# Designing a minibinder against an Aliarcobacter receiver domain protein

The target is a cyclic-phosphate processing receiver domain-containing protein from Aliarcobacter.

Target sequence: MKNKLYLDDVRKLPDDSYFLVRSYEEAVNHVKENGIPSFISFDHDLGLDENNQLAKTGFDFAKWLVEMDIDNIFLFPKNFSFYVHSSNSVGKENIHSYLTNYLKFKNTK

Starting minibinder: MTKEEEEQMYMDMKKEAIEIKKSAKDKKELKEKLDKLEERLERLIEENNVEPSPAYFYIKYLIRSLKRQ

Co-folded model of the target and the binder:
Amino acid sequence: MKNKLYLDDVRKLPDDSYFLVRSYEEAVNHVKENGIPSFISFDHDLGLDENNQLAKTGFDFAKWLVEMDIDNIFLFPKNFSFYVHSSNSVGKENIHSYLTNYLKFKNTK
Amino acid sequence: MTKEEEEQMYMDMKKEAIEIKKSAKDKKELKEKLDKLEERLERLIEENNVEPSPAYFYIKYLIRSLKRQ
């Protein structure tokens, strides 16, 4: 049940099957401690950081995951899937196409 | 950038990565040259607004794999 990650700086969880992280840094730390979950629901916009600057986004986290998988540091589980729950349509498409295209590459490698 | 130009770019980078692996004298030179090639890949993608495709990931993966050998 806790193999599902929900990344969002403000929204409440859709249900109790998700582990909630509120920032890029929390998401990265979760993966470092537990590995890549079998399911991740991404927001794009994650608010402001501690210096009142735009925080790293869900797209930055998606890119970090791919870097980890490419370098064999943390691997996507075989049944990995994801959803993008962001209302930011550009950010939503960026995350979705990046991960979809990477996973397509992995399946044809 | 046209689709044909993008495909040629990937083919050229593949050839260059393989030549770097063949010609590098040691692991330090190998890493330095492959790091520069990866930087060039990322710069070209950004400058030409190329959407990361499965082909892009193939080249990125190839470069990373060659650095590890």

Every structure and every effect on binding described here is predicted by computation, not measured.

## Round 1

Phe57, on the binder's third helix, nestles among the target's Val66, Tyr98, Asn101, Tyr102 and Phe105. What does the mutation Phe57 to Val do?

Result: It is expected to hurt badly, so the starting design remains the baseline. The binder can no longer be placed reliably on the target. Valine is probably too short to fill this largely aromatic site.

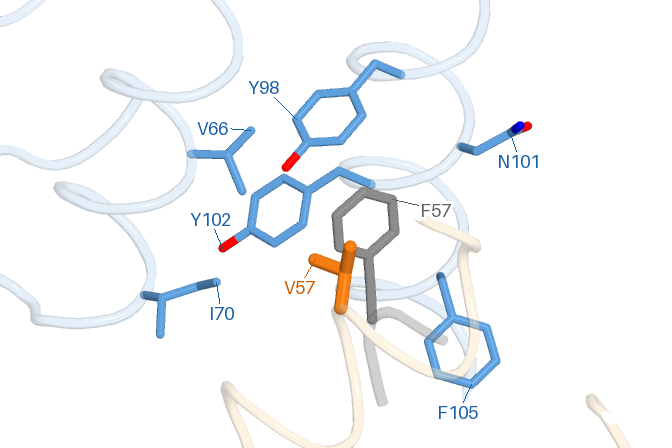
Phe57 to Val, with the old side chain in gray, the new one in orange, and target residues including Tyr98, Tyr102 and Phe105 in blue. Each close-up shows one of several predicted models, with close polar atoms joined by dashes; the text goes by what most predictions agree on, which may be fewer bonds.

## Round 2

Arg64, also on helix 3, forms salt bridges with the target's Glu67 and Asp71 and leans against its Ile70. How does Arg64 to Gln fare?

Result: This mutation is expected to hurt severely and is dropped. No dependable binding arrangement emerges. Glutamine is polar but uncharged, which suggests that this acidic patch needs a positive partner.

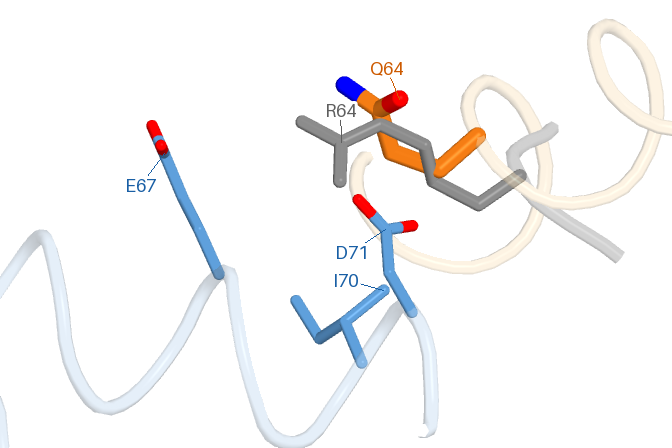
Arg64 to Gln beside the target's Glu67, Ile70 and Asp71.

## Round 3

One helical turn earlier, the binder's Lys60 makes a salt bridge with target Glu67 and touches target Ile70. What follows from Lys60 to Glu?

Result: Reversing the charge is expected to hurt greatly, and the baseline stands. Glu60 finds no lasting contact, probably because the target's Glu67 repels it. Binder Glu38 also stops sitting near that like charge, but any relief is evidently not enough.

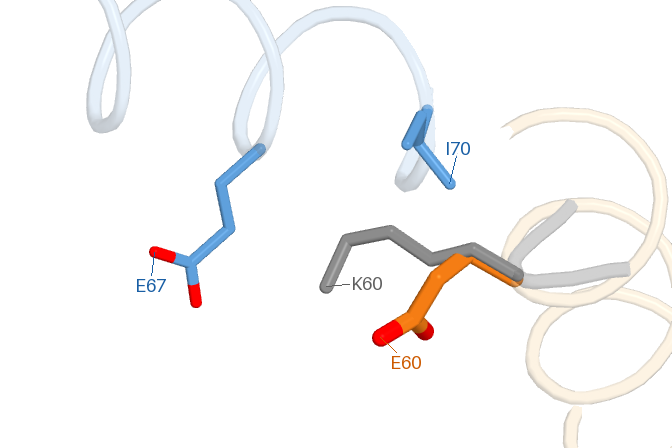
Lys60 to Glu with the target's Glu67 and Ile70.

## Round 4

Tyr61 on helix 3 rests against the target's Phe105 and Lys109, while Arg64 pairs with target Glu67 and Asp71. What happens with Tyr61 to Phe and Arg64 to Ile together?

Result: The pair is expected to hurt badly, and neither is kept. The binder docks differently, with Phe61 among the target's Val66, Tyr98, Asn101, Tyr102 and Phe105, the site Phe57 holds in the baseline. Ile64 only grazes target Ile70 and Tyr98. Losing the salt bridges may let the helix shift, though the two mutations' effects cannot be separated.

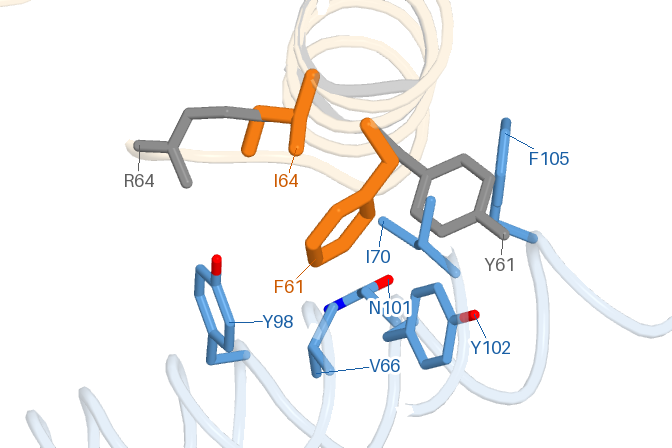
Tyr61 to Phe and Arg64 to Ile, with the old binder laid onto the new pose, near target Ile70, Tyr98 and Phe105.

## Round 5

Besides its salt bridges, the binder's Arg64 has a nonpolar neighbor in the target's Ile70. What is the effect of Arg64 to Leu?

Result: Leucine is expected to hurt by a wide margin, so arginine stays. The model cannot settle on a placement for the binder. A hydrophobic side chain might suit target Ile70, but it apparently cannot replace charge pairing with the adjacent acids.

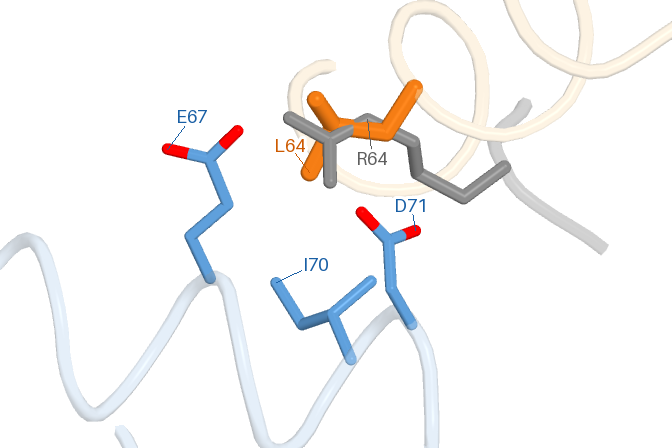
Arg64 to Leu next to target Glu67, Ile70 and Asp71.

## Round 6

Glu51, in the loop before helix 3, hydrogen bonds to the target's Ser97 and lies near the like charge of target Glu93. How does Glu51 to Arg do alongside Arg64 to Leu?

Result: Together they are expected to hurt severely, and both are discarded. The binding arrangement is again uncertain. Arg51 could in principle complement the target's Glu93, but it does not rescue a design carrying Leu64.

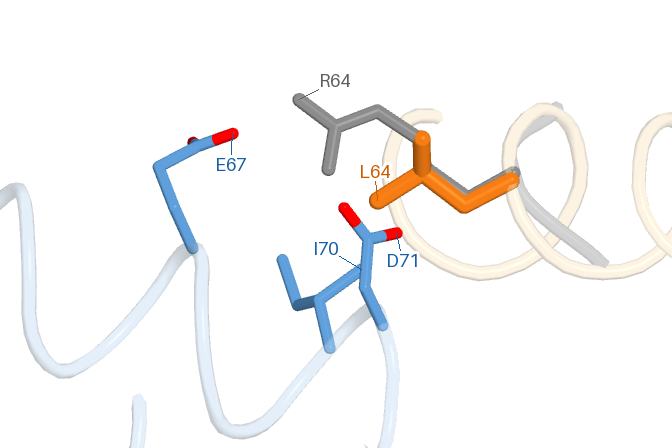
Arg64 to Leu, with the variant laid onto the earlier design's pose, beside target Glu67, Ile70 and Asp71.

## Round 7

Pro54, near the start of helix 3, sits against the target's Asn101 and Phe105. What comes of Pro54 to Gln?

Result: The mutation is expected to help and enters the baseline. Gln54 still touches target Phe105 and hydrogen bonds to the backbone of both Asn101 and Phe105. Proline has no hydrogen bond donor, so these bonds are a likely source of the gain.

Nearby contacts shift too. Binder Tyr56 now lies against target Tyr98 and hydrogen bonds to it, and binder Tyr61 reaches target Ile70. The binder's Phe57 and Tyr58 ease away from target Val66 and Phe105, respectively, and Arg64 loses its salt bridge to target Glu67.

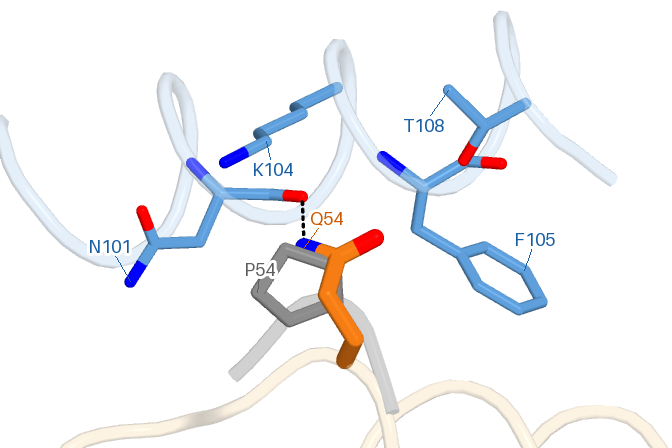
Pro54 to Gln among the target's Asn101, Lys104, Phe105 and Thr108.

## Round 8

In the binder's loop, Val50 has no stable target contact, while Pro52 touches target Tyr98 and hydrogen bonds through its backbone to target Asn101. What do Val50 to Leu and Pro52 to His do?

Result: This combination is expected to hurt and is set aside. Leu50 stays off the target, and His52 repeats proline's contacts. Binder Tyr56 lets go of target Tyr98, and Gln54 loses its bond to target Asn101, although Tyr58 and Arg64 regain their links to target Phe105 and Glu67. The loop may be repositioning helix 3, but these mixed changes do not identify a cause.

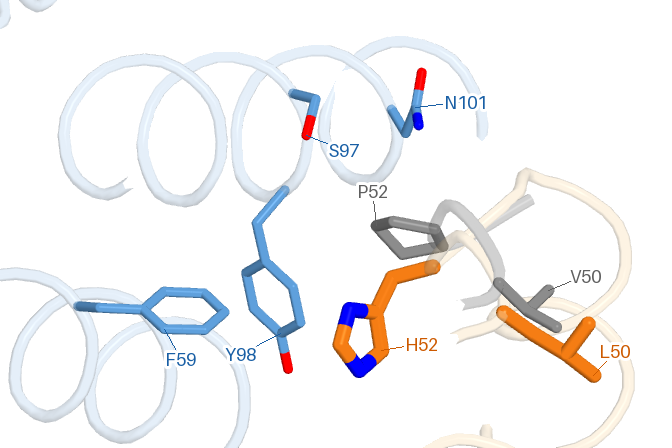
Pro52 to His and Val50 to Leu near the target's Phe59, Ser97, Tyr98 and Asn101.

## Round 9

Gln8 and Lys15 lie on the binder's first helix, and neither engages the target. How do Gln8 to Lys and Lys15 to Arg compare with the baseline?

Result: They are expected to make little difference and are not adopted. The new side chains are also out of contact, so the added charge is probably too distant to matter.

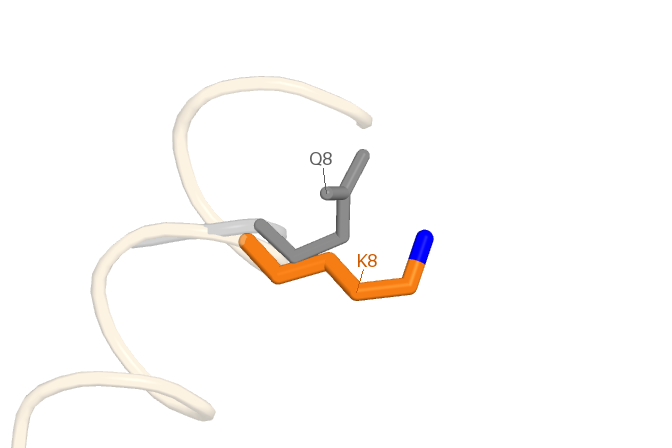
Gln8 to Lys, with no target residue close enough to draw.

## Round 10

The binder's Val50 remains clear of the target, and Tyr58 on helix 3 only brushes target Phe105. What happens with Val50 to Leu plus Tyr58 to Lys?

Result: The two are expected to help, and both join Gln54 in the baseline. Leu50 makes no lasting target contact, Lys58 lies against target Phe105, and binder Arg64 recovers its salt bridge with target Glu67. Lysine's long, flexible chain may fit the aromatic ring better than tyrosine does, but neither mutation can be credited alone.

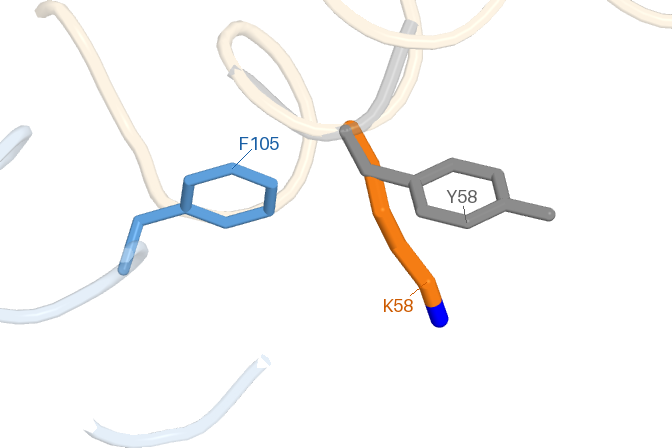
Tyr58 to Lys beside the target's Phe105.

## Round 11

Arg68, at the end of helix 3, forms a salt bridge with the target's Asp71 and hydrogen bonds to the backbone of target Ile70. What does Arg68 to Asn do?

Result: It is expected to neither help nor hurt, and the baseline keeps arginine. Asn68 hydrogen bonds to target Asp71, so a neutral polar contact seems sufficient at this edge of the interface.

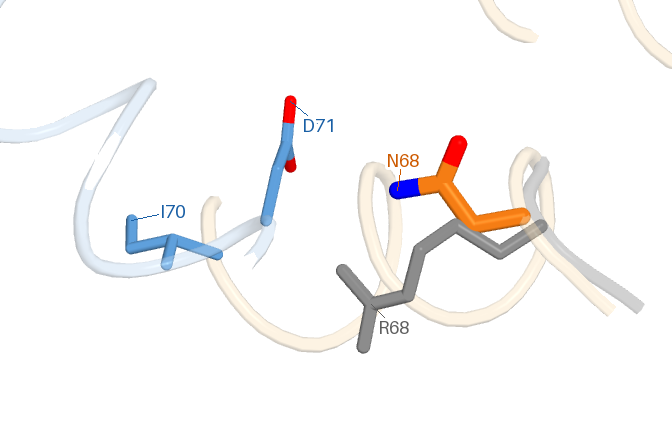
Arg68 to Asn with target Ile70 and Asp71.

## Round 12

Lys31 on the binder's second helix has no regular partner on the target. What is the effect of Lys31 to Arg?

Result: Essentially no change is expected, so Lys31 stays. Arg31 preserves the charge and remains outside the interface, which probably explains the outcome. Binder Gln54 picks up a contact with target Lys104 without evident benefit.

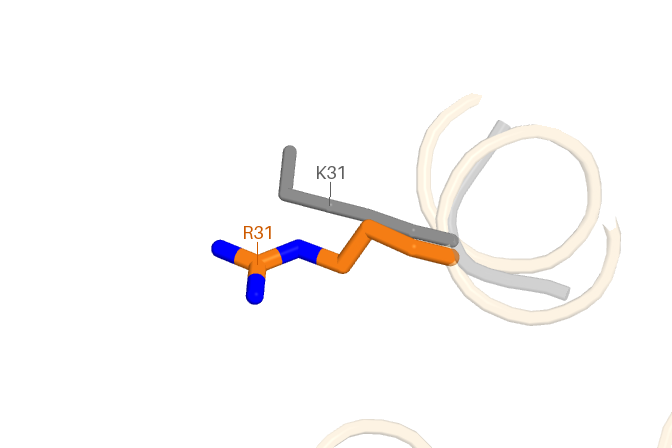
Lys31 to Arg, with no target residue near enough to show.

## Round 13

The binder's Pro52 meets target Tyr98 and Asn101, whereas Ser65 on helix 3 makes no persistent contact. How do Pro52 to His and Ser65 to Thr fare?

Result: Binding is expected to stay about the same, and neither is kept. His52 retains proline's contacts, and Thr65 adds none. Binder Glu51 gains a hydrogen bond to target Asn101, and Gln54 touches target Lys104. Meanwhile, binder Tyr56 leaves target Tyr98, and Arg64 fits less closely against target Glu67. The gains and losses may cancel.

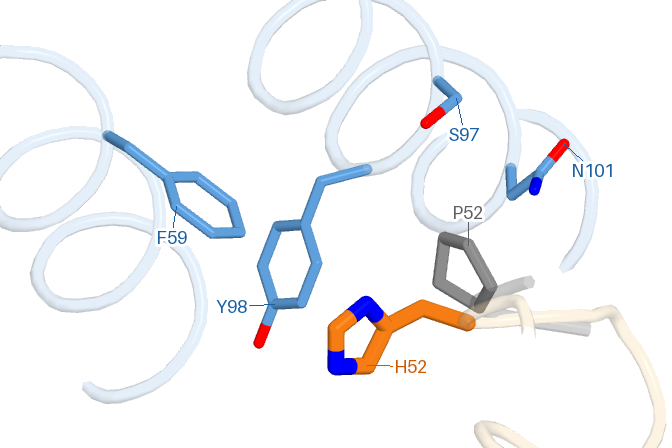
Pro52 to His near target Phe59, Ser97, Tyr98 and Asn101.

## Round 14

Asn49 sits in the binder's loop without a target partner, shortly before Pro52 reaches target Tyr98 and Asn101. What follows from Asn49 to Gly with Pro52 to His?

Result: The expected effect is negligible, leaving the baseline as it is. Gly49 is out of contact, and His52 keeps proline's partners. Binder Gln54 gains target Lys104, while Tyr56 and Tyr61 lose target Tyr98 and Ile70, respectively. Histidine may be tolerated here because position 52 hydrogen bonds through its backbone.

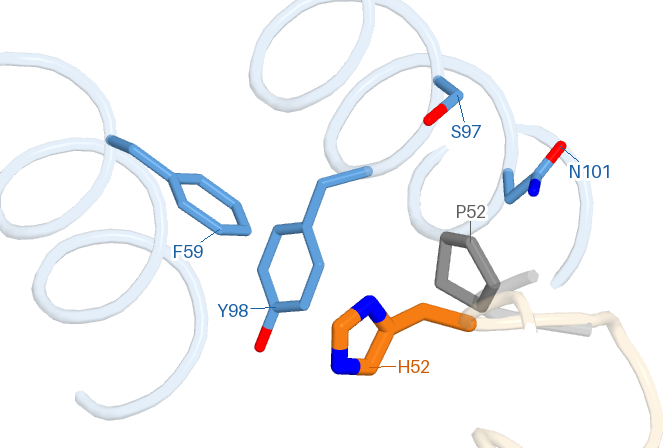
Pro52 to His alongside the target's Ser97, Tyr98 and Asn101.

## Round 15

Met13 on helix 1 makes no sustained contact with the target. What comes of Met13 to Phe?

Result: No real difference is expected, and methionine is retained. Phe13 likewise misses the target, so the ring presumably adds nothing to the interface. The contact between binder Gln54 and target Lys104 appears again.

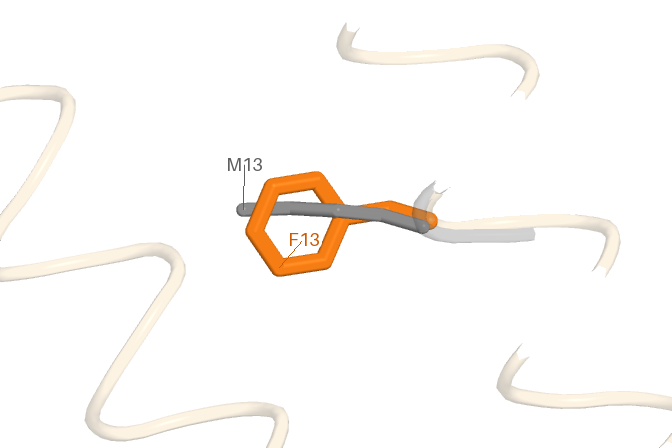
Met13 to Phe, with no target residue in drawing range.

## Round 16

The binder's Phe57 sits among target Tyr98, Asn101, Tyr102 and Phe105, and Arg64 bridges target Glu67 and Asp71. What do Phe57 to Tyr and Arg64 to Gln do together?

Result: They are expected to hurt greatly and are rejected. No trustworthy arrangement of the complex is found. Gln64 alone has a similar effect in round 2, so the lost charge may be explanation enough, and tyrosine's share is unclear.

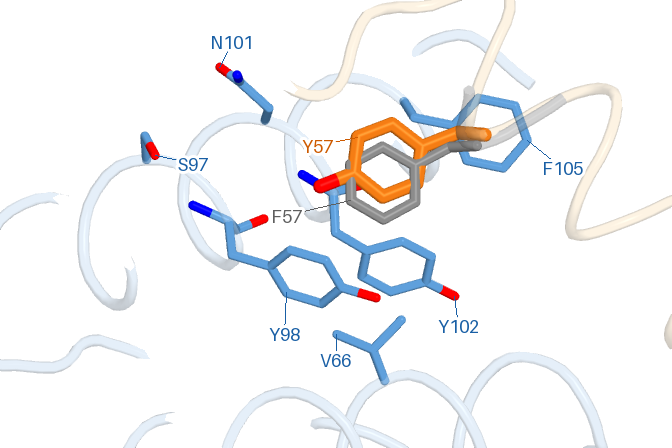
Phe57 to Tyr, with the variant laid onto the earlier design's pose, among target Tyr98, Tyr102 and Phe105.

## Round 17

Glu46, on the binder's second helix, does not engage the target. How does Glu46 to Ala fare?

Result: Binding is expected to be much as before, and the baseline is unchanged. Ala46 has no target contact either, suggesting that this charge contributes little to recognition.

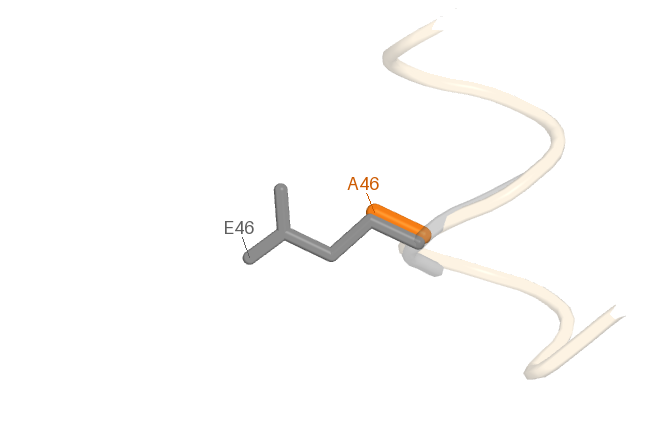
Glu46 to Ala, with no target residue close enough to appear.

## Round 18

The ring of binder Phe57 is surrounded by the target's Tyr98, Asn101, Tyr102 and Phe105. What does Phe57 to Tyr do on its own?

Result: The added hydroxyl is expected to hurt, so phenylalanine stays. Tyr57 keeps the same neighbors and even hydrogen bonds to the backbone of target Tyr98. The contacts alone do not explain the setback, but burying a polar group may cost more than the new bond repays.

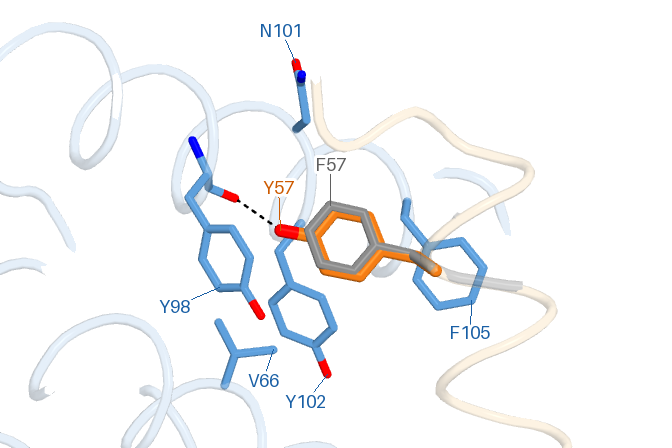
Phe57 to Tyr with the target's Val66, Tyr98, Asn101, Tyr102 and Phe105.

## Round 19

Glu7 on helix 1 lies away from the target. What is the effect of Glu7 to Lys?

Result: This charge reversal is expected to matter little and is not carried forward. Lys7 is probably too remote to interact. Binder Arg64 loses its salt bridge to target Glu67 at no apparent cost, perhaps because its bridge to target Asp71 remains.

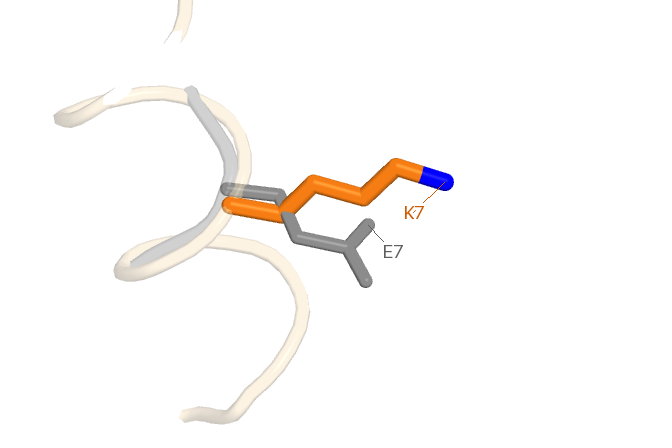
Glu7 to Lys, with no target residue near enough to draw.

## The final design

The best design carries Val50 to Leu, Pro54 to Gln and Tyr58 to Lys. Together, these mutations are expected to help greatly relative to the start, and the interface is predicted with confidence.

Final sequence: MTKEEEEQMYMDMKKEAIEIKKSAKDKKELKEKLDKLEERLERLIEENNLEPSQAYFKIKYLIRSLKRQ

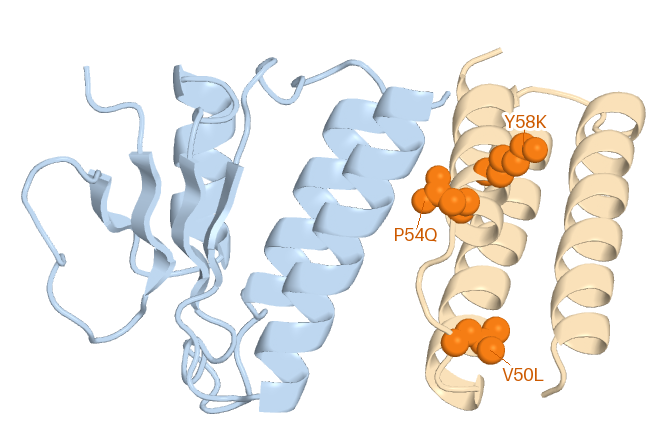
The whole final complex, with the target in pale blue, the binder in pale orange, and side chains that differ from the start as orange spheres.

## What this target wants from a binder

The predictions favor a helix that spans two target patches: a largely aromatic one made of Tyr98, Asn101, Tyr102 and Phe105, and an acidic one where Glu67 and Asp71 flank Ile70.

At the aromatic patch, binder position 57 does best with phenylalanine, which is large and nonpolar. Glutamine is favored at 54, where it can hydrogen bond to the target backbone. The binder's Pro52 and Tyr56 cover target Tyr98, while its Lys58 and Tyr61 cover target Phe105. The evidence for Lys58 comes only in combination with Leu50.

At the acidic patch, the predictions favor long, positive side chains: lysine at binder position 60 and arginine at 64. Position 68 is more forgiving and also accepts asparagine.

The changes to avoid are shrinking the binder's Phe57 or adding a hydroxyl to it, placing an acid at 60, and replacing Arg64 with a neutral residue, whether polar or hydrophobic. The mutations tried on helices 1 and 2, away from the interface, offer no predicted gain.